# Binding a helical face of MTH_1689

A phenylalanine stands out from one helix of the binding site on MTH_1689, a UPF0111 protein from Methanothermobacter thermautotrophicus. Around it lie a leucine and several acidic side chains, and farther along the site are a hydrophobic stretch and some basic residues. The binder is a 92-residue miniprotein that meets this surface mainly with its first and third helices. All structures and changes in binding described here are computed from predicted interfaces, not measured.

Target sequence: MKFFLKESKVEKHGRQHLEKVMECYLKFEELMEAFYRGDCRLVSELTKEIAIKEHEADEIRRKMELEFYEGAFLPFDREDRIMLVESIDKVADVIESAAFTVSLGKVAFPAEFRDDFRAMMKVTGKTIRALHECVESLETDLGEAMRKVHEIERFEDEADIIERKIITGLYSAYRQDRIGVVKFLDMKEITRKVANISDRAEDASDRALIIIAKRRG

Starting binder sequence: GIYPVFRILFKLVTALRDVYLAITEEKDLAKLEVLKGAAKAIKKALMDTANDNAGEFTPKDYKDLKAYITAYFQQAMDNYEAQKAKVKAENS

Here is the predicted structure of the unmutated complex.
Amino acid sequence: MKFFLKESKVEKHGRQHLEKVMECYLKFEELMEAFYRGDCRLVSELTKEIAIKEHEADEIRRKMELEFYEGAFLPFDREDRIMLVESIDKVADVIESAAFTVSLGKVAFPAEFRDDFRAMMKVTGKTIRALHECVESLETDLGEAMRKVHEIERFEDEADIIERKIITGLYSAYRQDRIGVVKFLDMKEITRKVANISDRAEDASDRALIIIAKRRG
Amino acid sequence: GIYPVFRILFKLVTALRDVYLAITEEKDLAKLEVLKGAAKAIKKALMDTANDNAGEFTPKDYKDLKAYITAYFQQAMDNYEAQKAKVKAENS
Repeated sequence: MKFFLKESKVEKHGRQHLEKVMECYLKFEELMEAFYRGDCRLVSELTKEIAIKEHEADEIRRKMELEFYEGAFLPFDREDRIMLVESIDKVADVIESAAFTVSLGKVAFPAEFRDDFRAMMKVTGKTIRALHECVESLETDLGEAMRKVHEIERFEDEADIIERKIITGLYSAYRQDRIGVVKFLDMKEITRKVANISDRAEDASDRALIIIAKRRG
Repeated sequence: GIYPVFRILFKLVTALRDVYLAITEEKDLAKLEVLKGAAKAIKKALMDTANDNAGEFTPKDYKDLKAYITAYFQQAMDNYEAQKAKVKAENS
């Protein structure tokens, strides 16, 4: 029986917000593939599209925060919900920052790192999808939400391992004169910015964990 | 060794990129002038770091690093000029 579970305005906006963050990420995947093949025009175009989607996500967040403030939520529940949506919104922010970092870079992508970057992007996508599922489960299945928190932690750990492998590889390539100082600096910054996406998703899962713990108690 | 120099350069390049992004969103002309000043200070610190540590680089890397710093700074200044013009047009 679902008529008691009719979606509130803030729940609808919460789903739309998560969808927009996912759209930012999917565009960033396209941007990275364009970057690997040197398509600088498409990188620039996708960066602009990501900026638009990030702005839309931020607008939805502001609506939700007003709805939390105006709604009949208990004070502590309101703050937890606001902190969660702010942490989710930060994922879109750092996706945009990564896109700008790639678009402003001065170097062609060094092909020897392509497979590792694709692996890092794949794991990052899993992290964001798990975050989406975690948040959707918070109202209906706390066990599932908790399982998704643990999945996010594992995926972020995997992303960290890949990041360290890439950074080690960049230092090695520099020492062996396969890349110069400029390519090293730009690629290290790009690597850090991509890895930051899963870091922010894990931060959001930490907010979800607090909500789960309070509701189970 | 070279690794401490890289640590400093990376921190400063990151800071300059953050200033670039802050300029893009800034609507206050006075704050834009502060961000311009910050970009100039970071460029100076980058150039000082490169020059103070020139011996840690091959001649080619040293030349490329200085050209990179100059180009990156110019990118920030072009962004500043574009944003300044946009804000002035909106205030008219």

Each design is made from, and compared with, the best one so far, called the reference. At first this is the starting binder.

## The start of helix 1 and the middle of helix 3

The binder mutation Y3D leaves the modelled interaction about as strong as before. Tyrosine lies against target Y171 and R175 and hydrogen-bonds to the arginine, while aspartate replaces all this with a salt bridge to R175. The charge pair may roughly repay the lost packing. The reference keeps Y3.

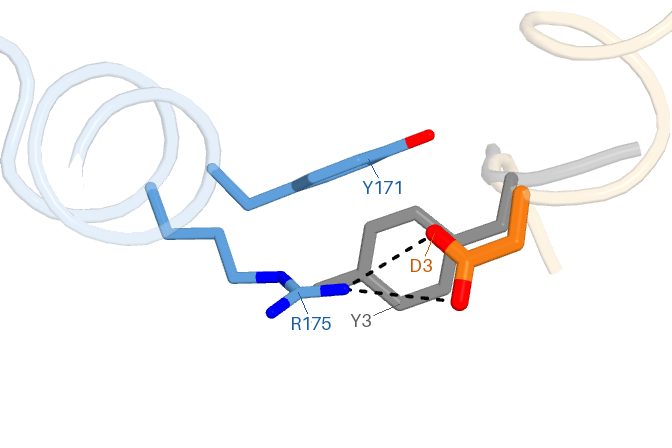
Binder mutation Y3D beside target Y171 and R175, with the old side chain gray, the new one orange and target residues blue. Only one of the repeated predictions is pictured each time, with dashes for its possible hydrogen bonds; the text goes by what most predictions agree on, which may be fewer bonds.

Pairing I2L with Y68H also makes no real difference to the modelled interaction. Binder I2 has no steady partner, and leucine there only grazes target Y174. At binder position 68, histidine reproduces the tyrosine's packing against target V182 and D186 and its hydrogen bond to D186, so either polar ring seems to serve. Neither mutation is kept.

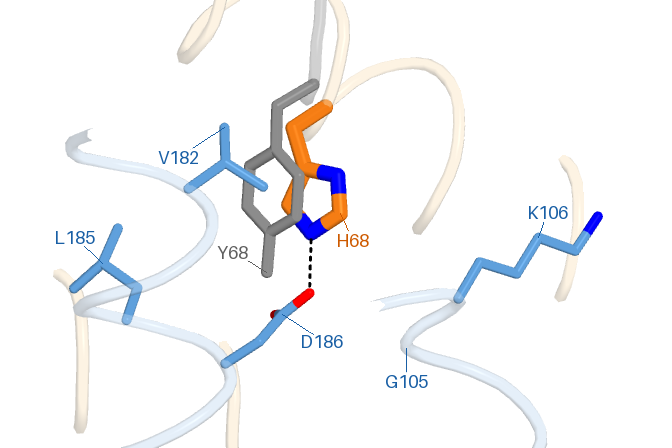
Binder mutation Y68H with target V182, L185 and D186.

## The central helices

With Y20S and D64L together, the modelled interaction gets weaker. Binder Y20 rests on target L104, whereas serine touches F100 instead. Position 64 stays peripheral, with leucine just brushing target V181 and V182. Elsewhere, binder R17 loses its salt bridge to target E189 and binder F57 leaves target V181, although helix 1 picks up some new packing. The cost cannot be assigned to either mutation alone, and both are dropped.

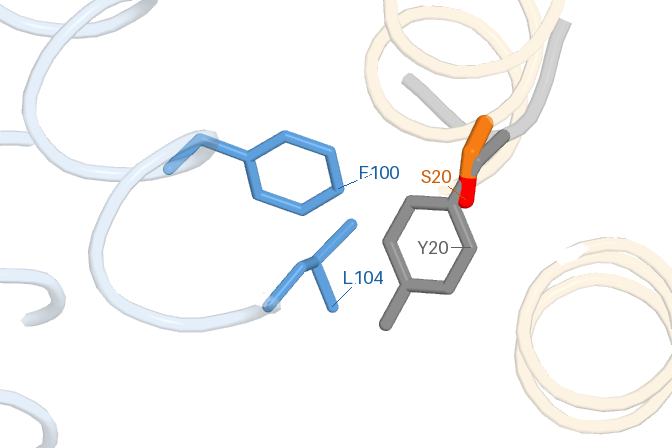
Binder mutation Y20S with target F100 and L104.

L65W makes the modelled interaction far weaker. The binder's leucine sits at the edge of contact with target V181, V182 and L185. The tryptophan variant cannot be placed reliably, so its contacts are unknown. One possibility is that the large indole does not fit and disturbs either the binder's helices or their seating on this hydrophobic stretch. L65 stays.

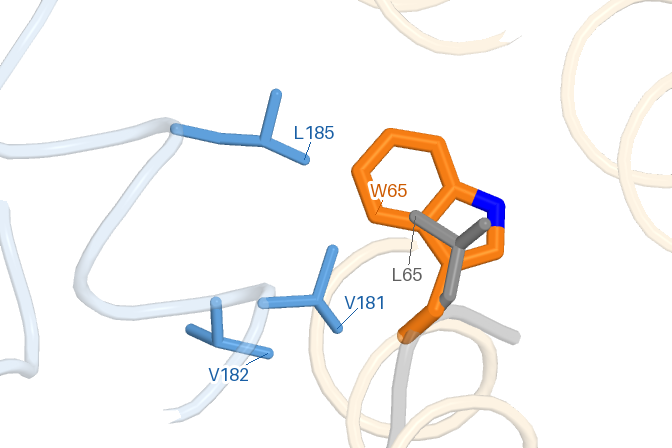
The site of binder mutation L65W, with target V181, V182 and L185.

R17S strengthens the modelled interaction. The binder's arginine packs against target T101 and E189 and forms salt bridges with D186 and E189, while serine simply hydrogen-bonds to E189. Binder Y68 also loses its hold on target D186, but binder Y20 and T24 both settle onto target F100. The arginine may cost more to immobilize and strip of water than its salt bridges return, or it may keep helix 1 from seating on F100. This design becomes the reference.

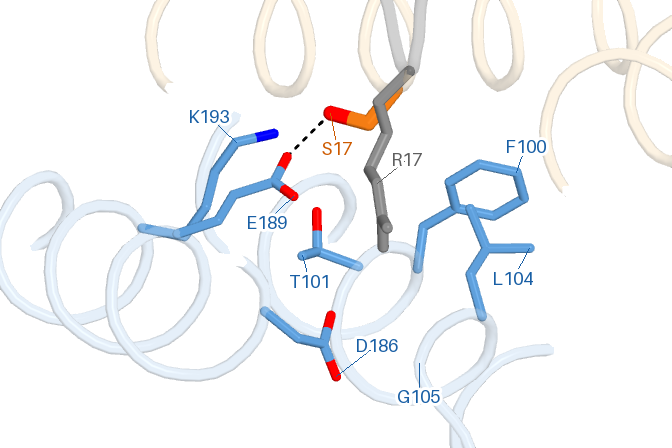
Binder mutation R17S with target F100, T101, D186 and E189.

## The acidic patches and the rim at target L104

The combination of E25V and Q75R weakens the modelled interaction. Valine removes a binder carboxylate from the neighborhood of target E54 and E96, which should ease repulsion, but it finds no lasting contact of its own. Arginine at 75, like the glutamine in this reference, only skims target L104. Despite some gains elsewhere, binder L21 and T24 come off target F100 and binder L9 comes off L185. That lost packing may explain the result, though the mutations' effects cannot be separated. Both are set aside.

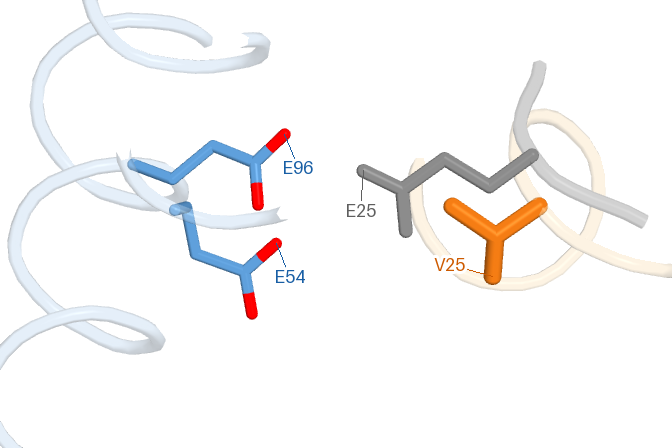
Binder mutation E25V with target E54 and E96.

Y72R gives a stronger modelled interaction. The binder's tyrosine lies against target L104, whereas arginine forms salt bridges with target D186 and E189. Binder Y68 regains its packing and hydrogen bond with target D186 and also meets L185, while binder T24 leaves F100. These are the same acids that binder R17 pairs with in the starting design, which suggests that a positive charge serves them better when it comes from helix 3. R72 joins S17 in the reference.

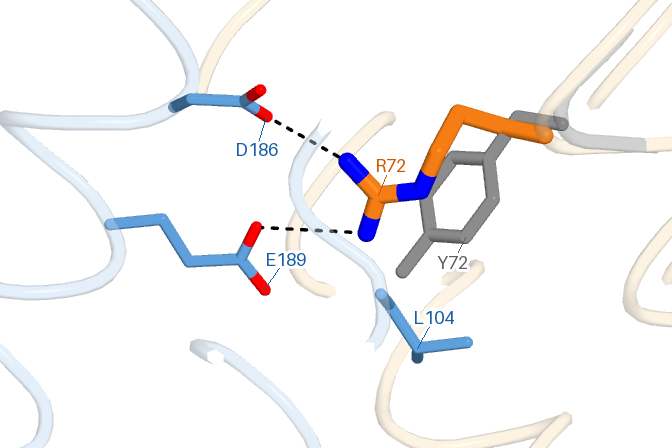
Binder mutation Y72R with target L104, D186 and E189.

## Around the target's hydrophobic stretch

After Y3E, the modelled interaction is essentially unchanged. The binder's glutamate still packs against target Y171 and makes a salt bridge to R175 in place of the tyrosine's packing and hydrogen bond. As with aspartate, an acid appears to be an even trade for the ring. Y3 is retained.

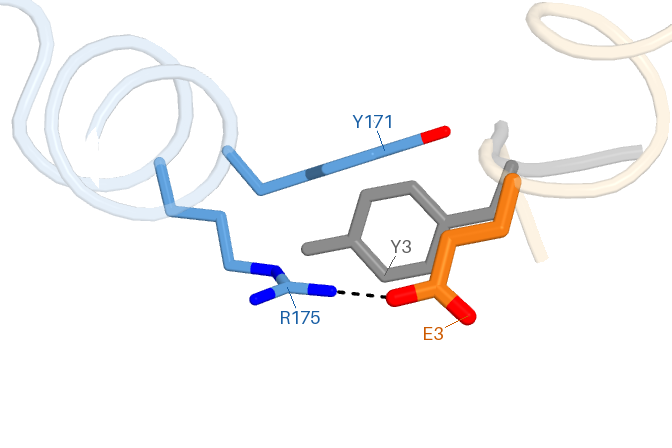
Binder mutation Y3E with target Y171 and R175.

A design carrying Y68H and Q75S holds the modelled interaction level. Histidine keeps the contact with target V182 and the hydrogen bond to D186, but gives up the tyrosine's packing against K106, L185 and D186. Binder Q75 now packs against target L104 and hydrogen-bonds to its backbone, and serine scarcely reaches that residue. New packing by binder R72 on L104 and T24 on F100 may compensate. The reference does not change.

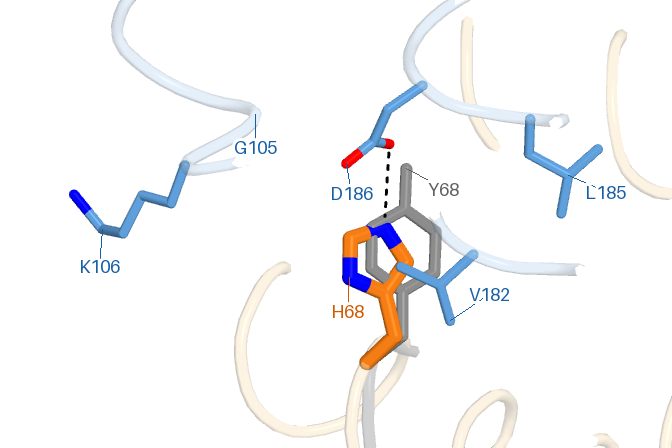
Binder mutation Y68H with target K106, V182, L185 and D186.

Together, F6L and V13F make the modelled interaction slightly stronger. Leucine at binder position 6 keeps the phenylalanine's contacts with target Y174 and F184 but loses V181. At position 13, a valine that hardly reaches target E189 becomes a ring resting on L185. Meanwhile binder Y68 loses packing against target L185 and D186, and binder R72 loses its salt bridge to D186. The new hydrophobic cover on L185 is a plausible source of the small gain, but neither mutation is tested alone. Both are carried forward.

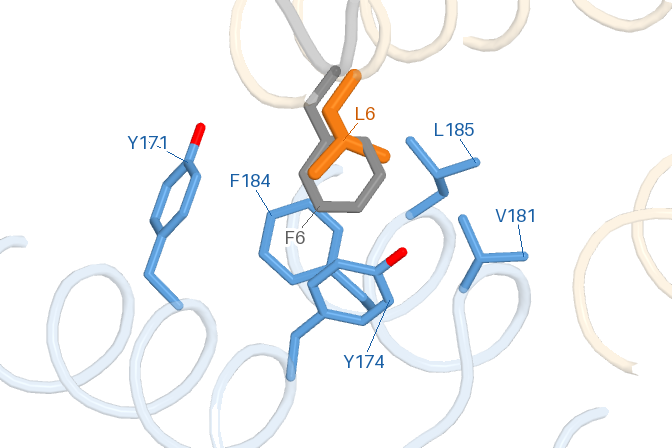
Binder mutation F6L with target Y174, V181 and F184.

## The basic edge and the rim at target L104

Y3Q with F10G produces little change in the modelled interaction. Glutamine at binder position 3 stays against target Y171 but leaves R175. Binder F10 lies across target K188, E189 and R192, and glycine gives this up for a faint contact with L185. The contacts do not explain why losing a whole ring costs so little. Neither mutation is adopted.

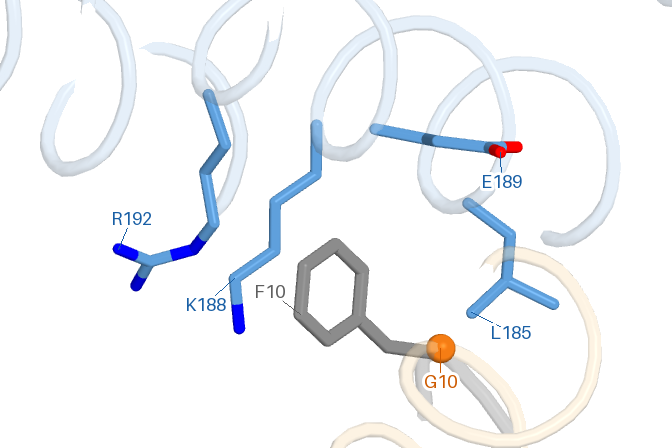
Binder mutation F10G with target L185, K188, E189 and R192.

The modelled interaction gets slightly weaker with Q75N. Asparagine, shorter by one methylene, still packs against target L104 but loses the hydrogen bond to its backbone. Serine also lacks that bond and is tolerated alongside Y68H, so the bond is unlikely to be the whole explanation. Binder L21 also slips off target S97 and F100, which may contribute. The reference keeps Q75.

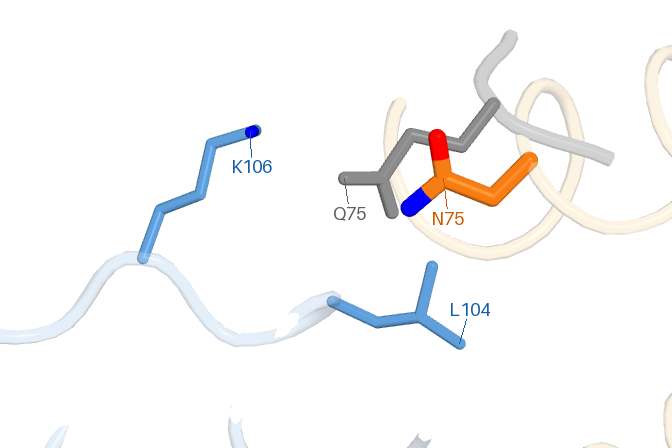
Binder mutation Q75N with target L104 and K106.

Combining F10E with Q75S leaves the modelled interaction where it is. Glutamate at binder position 10 retains packing against target K188 and forms salt bridges with K188 and R192, so it engages the charged tips of side chains that phenylalanine lies across. Serine at 75 again loses the backbone hydrogen bond and most of the contact with target L104. The effects may cancel, or both may be small. F10 and Q75 remain.

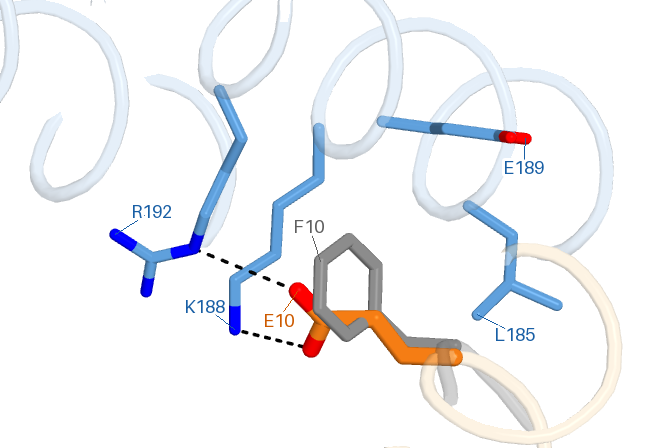
Binder mutation F10E with target K188, E189 and R192.

## Helix 1 as it approaches target F100

T14N and L21K, made together, have no appreciable effect on the modelled interaction. Binder T14 is only marginally in touch with target E189 and K193, while asparagine hydrogen-bonds to K193. Lysine at 21 preserves the leucine's packing against target E96, S97 and F100 and adds salt bridges to D93 and E96. These polar contacts may do little more than replace those with water, and binder E25 now also sits near the like charge of target D93. The pair is not kept.

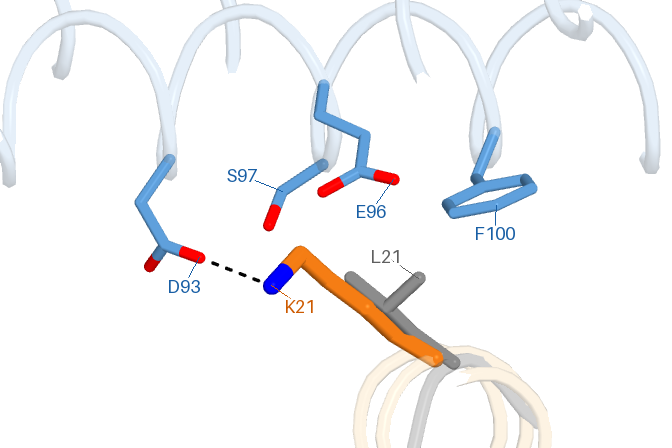
Binder mutation L21K with target D93, E96, S97 and F100.

With Y20N and E25K, the modelled interaction gets stronger. Asparagine at binder position 20 stays on target F100 but gives up the tyrosine's contact with L104, and binder T24 returns to F100. At position 25, a glutamate facing target E54 and E96 becomes a lysine that forms salt bridges with both. Turning repulsion into attraction is a likely contributor, and it is something valine at this position cannot do. The gain still belongs to the pair, and both mutations enter the reference.

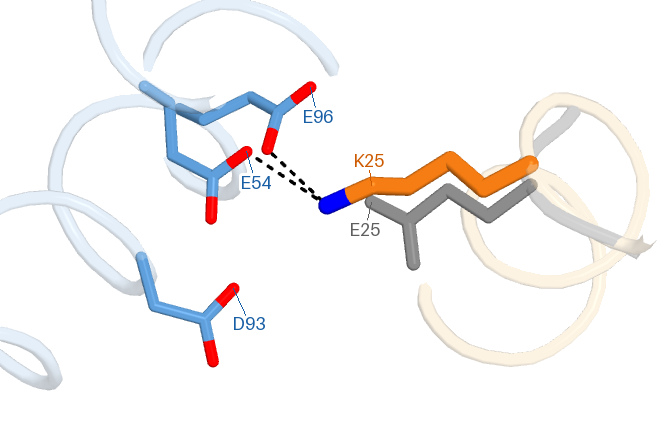
Binder mutation E25K with target E54, D93 and E96.

## Around target V182 and D186

Y68S neither strengthens nor weakens the modelled interaction noticeably. Serine keeps the contact with target V182 but loses the tyrosine's hydrogen bond to D186, and binder D61 loses its bond to target Y174. Binder R72 recovers its salt bridge to D186, perhaps making up the difference. Y68 stays in the reference.

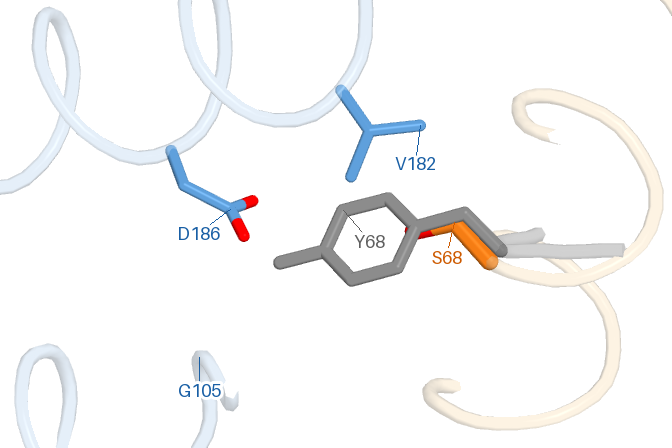
Binder mutation Y68S with target G105, V182 and D186.

The modelled interaction holds steady with S17Y. In place of serine's hydrogen bond to target E189, tyrosine packs against T101, L104 and E189 and hydrogen-bonds to D186. Binder T14 takes up a hydrogen bond to E189, while binder R72 loses both its salt bridge there and its packing against target L104. Positions 17 and 72 seem to compete for the same surface. Since a tyrosine fits here, bulk alone is a poor explanation for the result with arginine. S17 is retained.

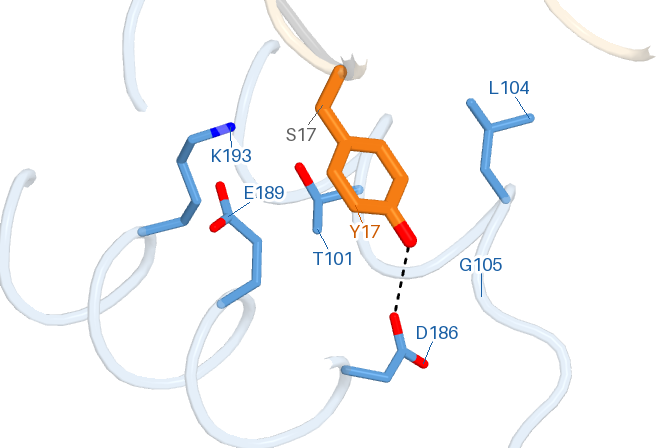
Binder mutation S17Y with target T101, L104, D186 and E189.

D64W leaves the modelled interaction much the same. Tryptophan, like the binder's aspartate, only grazes target V182, and elsewhere binder R72 loses its packing against target L104. Position 64 probably points toward solvent, with room for a large ring but little for it to touch. The mutation is not kept.

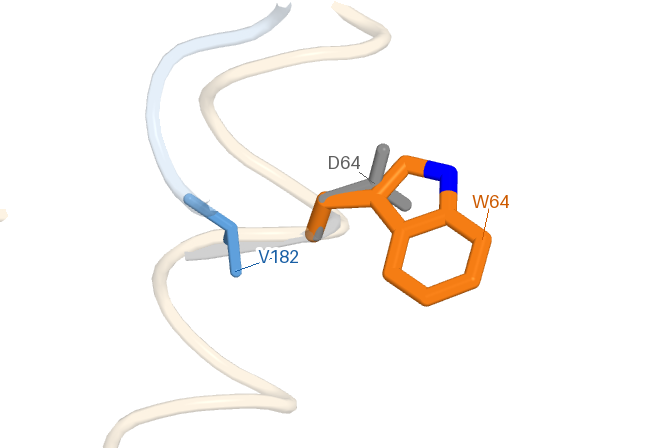
Binder mutation D64W with target V182.

## The whole interface

The best design overall is the reference established by Y20N and E25K. It carries F6L, V13F, R17S, Y20N, E25K and Y72R. Its modelled interaction is far stronger than that of the starting binder, and its interface is predicted with confidence.

Final binder sequence: GIYPVLRILFKLFTALSDVNLAITKEKDLAKLEVLKGAAKAIKKALMDTANDNAGEFTPKDYKDLKAYITARFQQAMDNYEAQKAKVKAENS

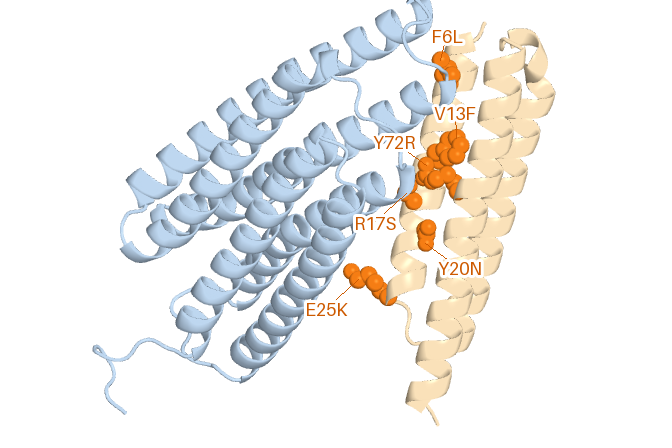
The final complex, with the target pale blue, the binder pale orange and the side chains that differ from the start as orange spheres.

The predictions favor nonpolar cover over the target's hydrophobic stretch: binder L6 on Y174 and F184, L9 and F13 on L185, and F57 on V181. Binder D61 adds hydrogen bonds to target Y174 and the V181 backbone, and binder D18 pairs with target K193. L9, D18, F57 and D61 are never varied, so their importance is inferred from contacts alone.

Across the acidic surface, the predictions favor well-placed positive charge. That means arginine at binder position 72 for target E189, an uncharged hydrogen-bonding residue such as serine or tyrosine at 17, and lysine at 25 for target E54 and E96, tested only together with N20. Binder positions 20, 21 and 24 cover target F100, and glutamine at 75 reaches the backbone of L104. Binder positions 3, 10 and 68 accept quite different side chains with little predicted change, and extra salt bridges do not reliably help.

The models argue most strongly against tryptophan at binder position 65, plainly against arginine at 17, and mildly against asparagine at 75. They also disfavor Y20S with D64L and E25V with Q75R, without showing which member of each pair to avoid.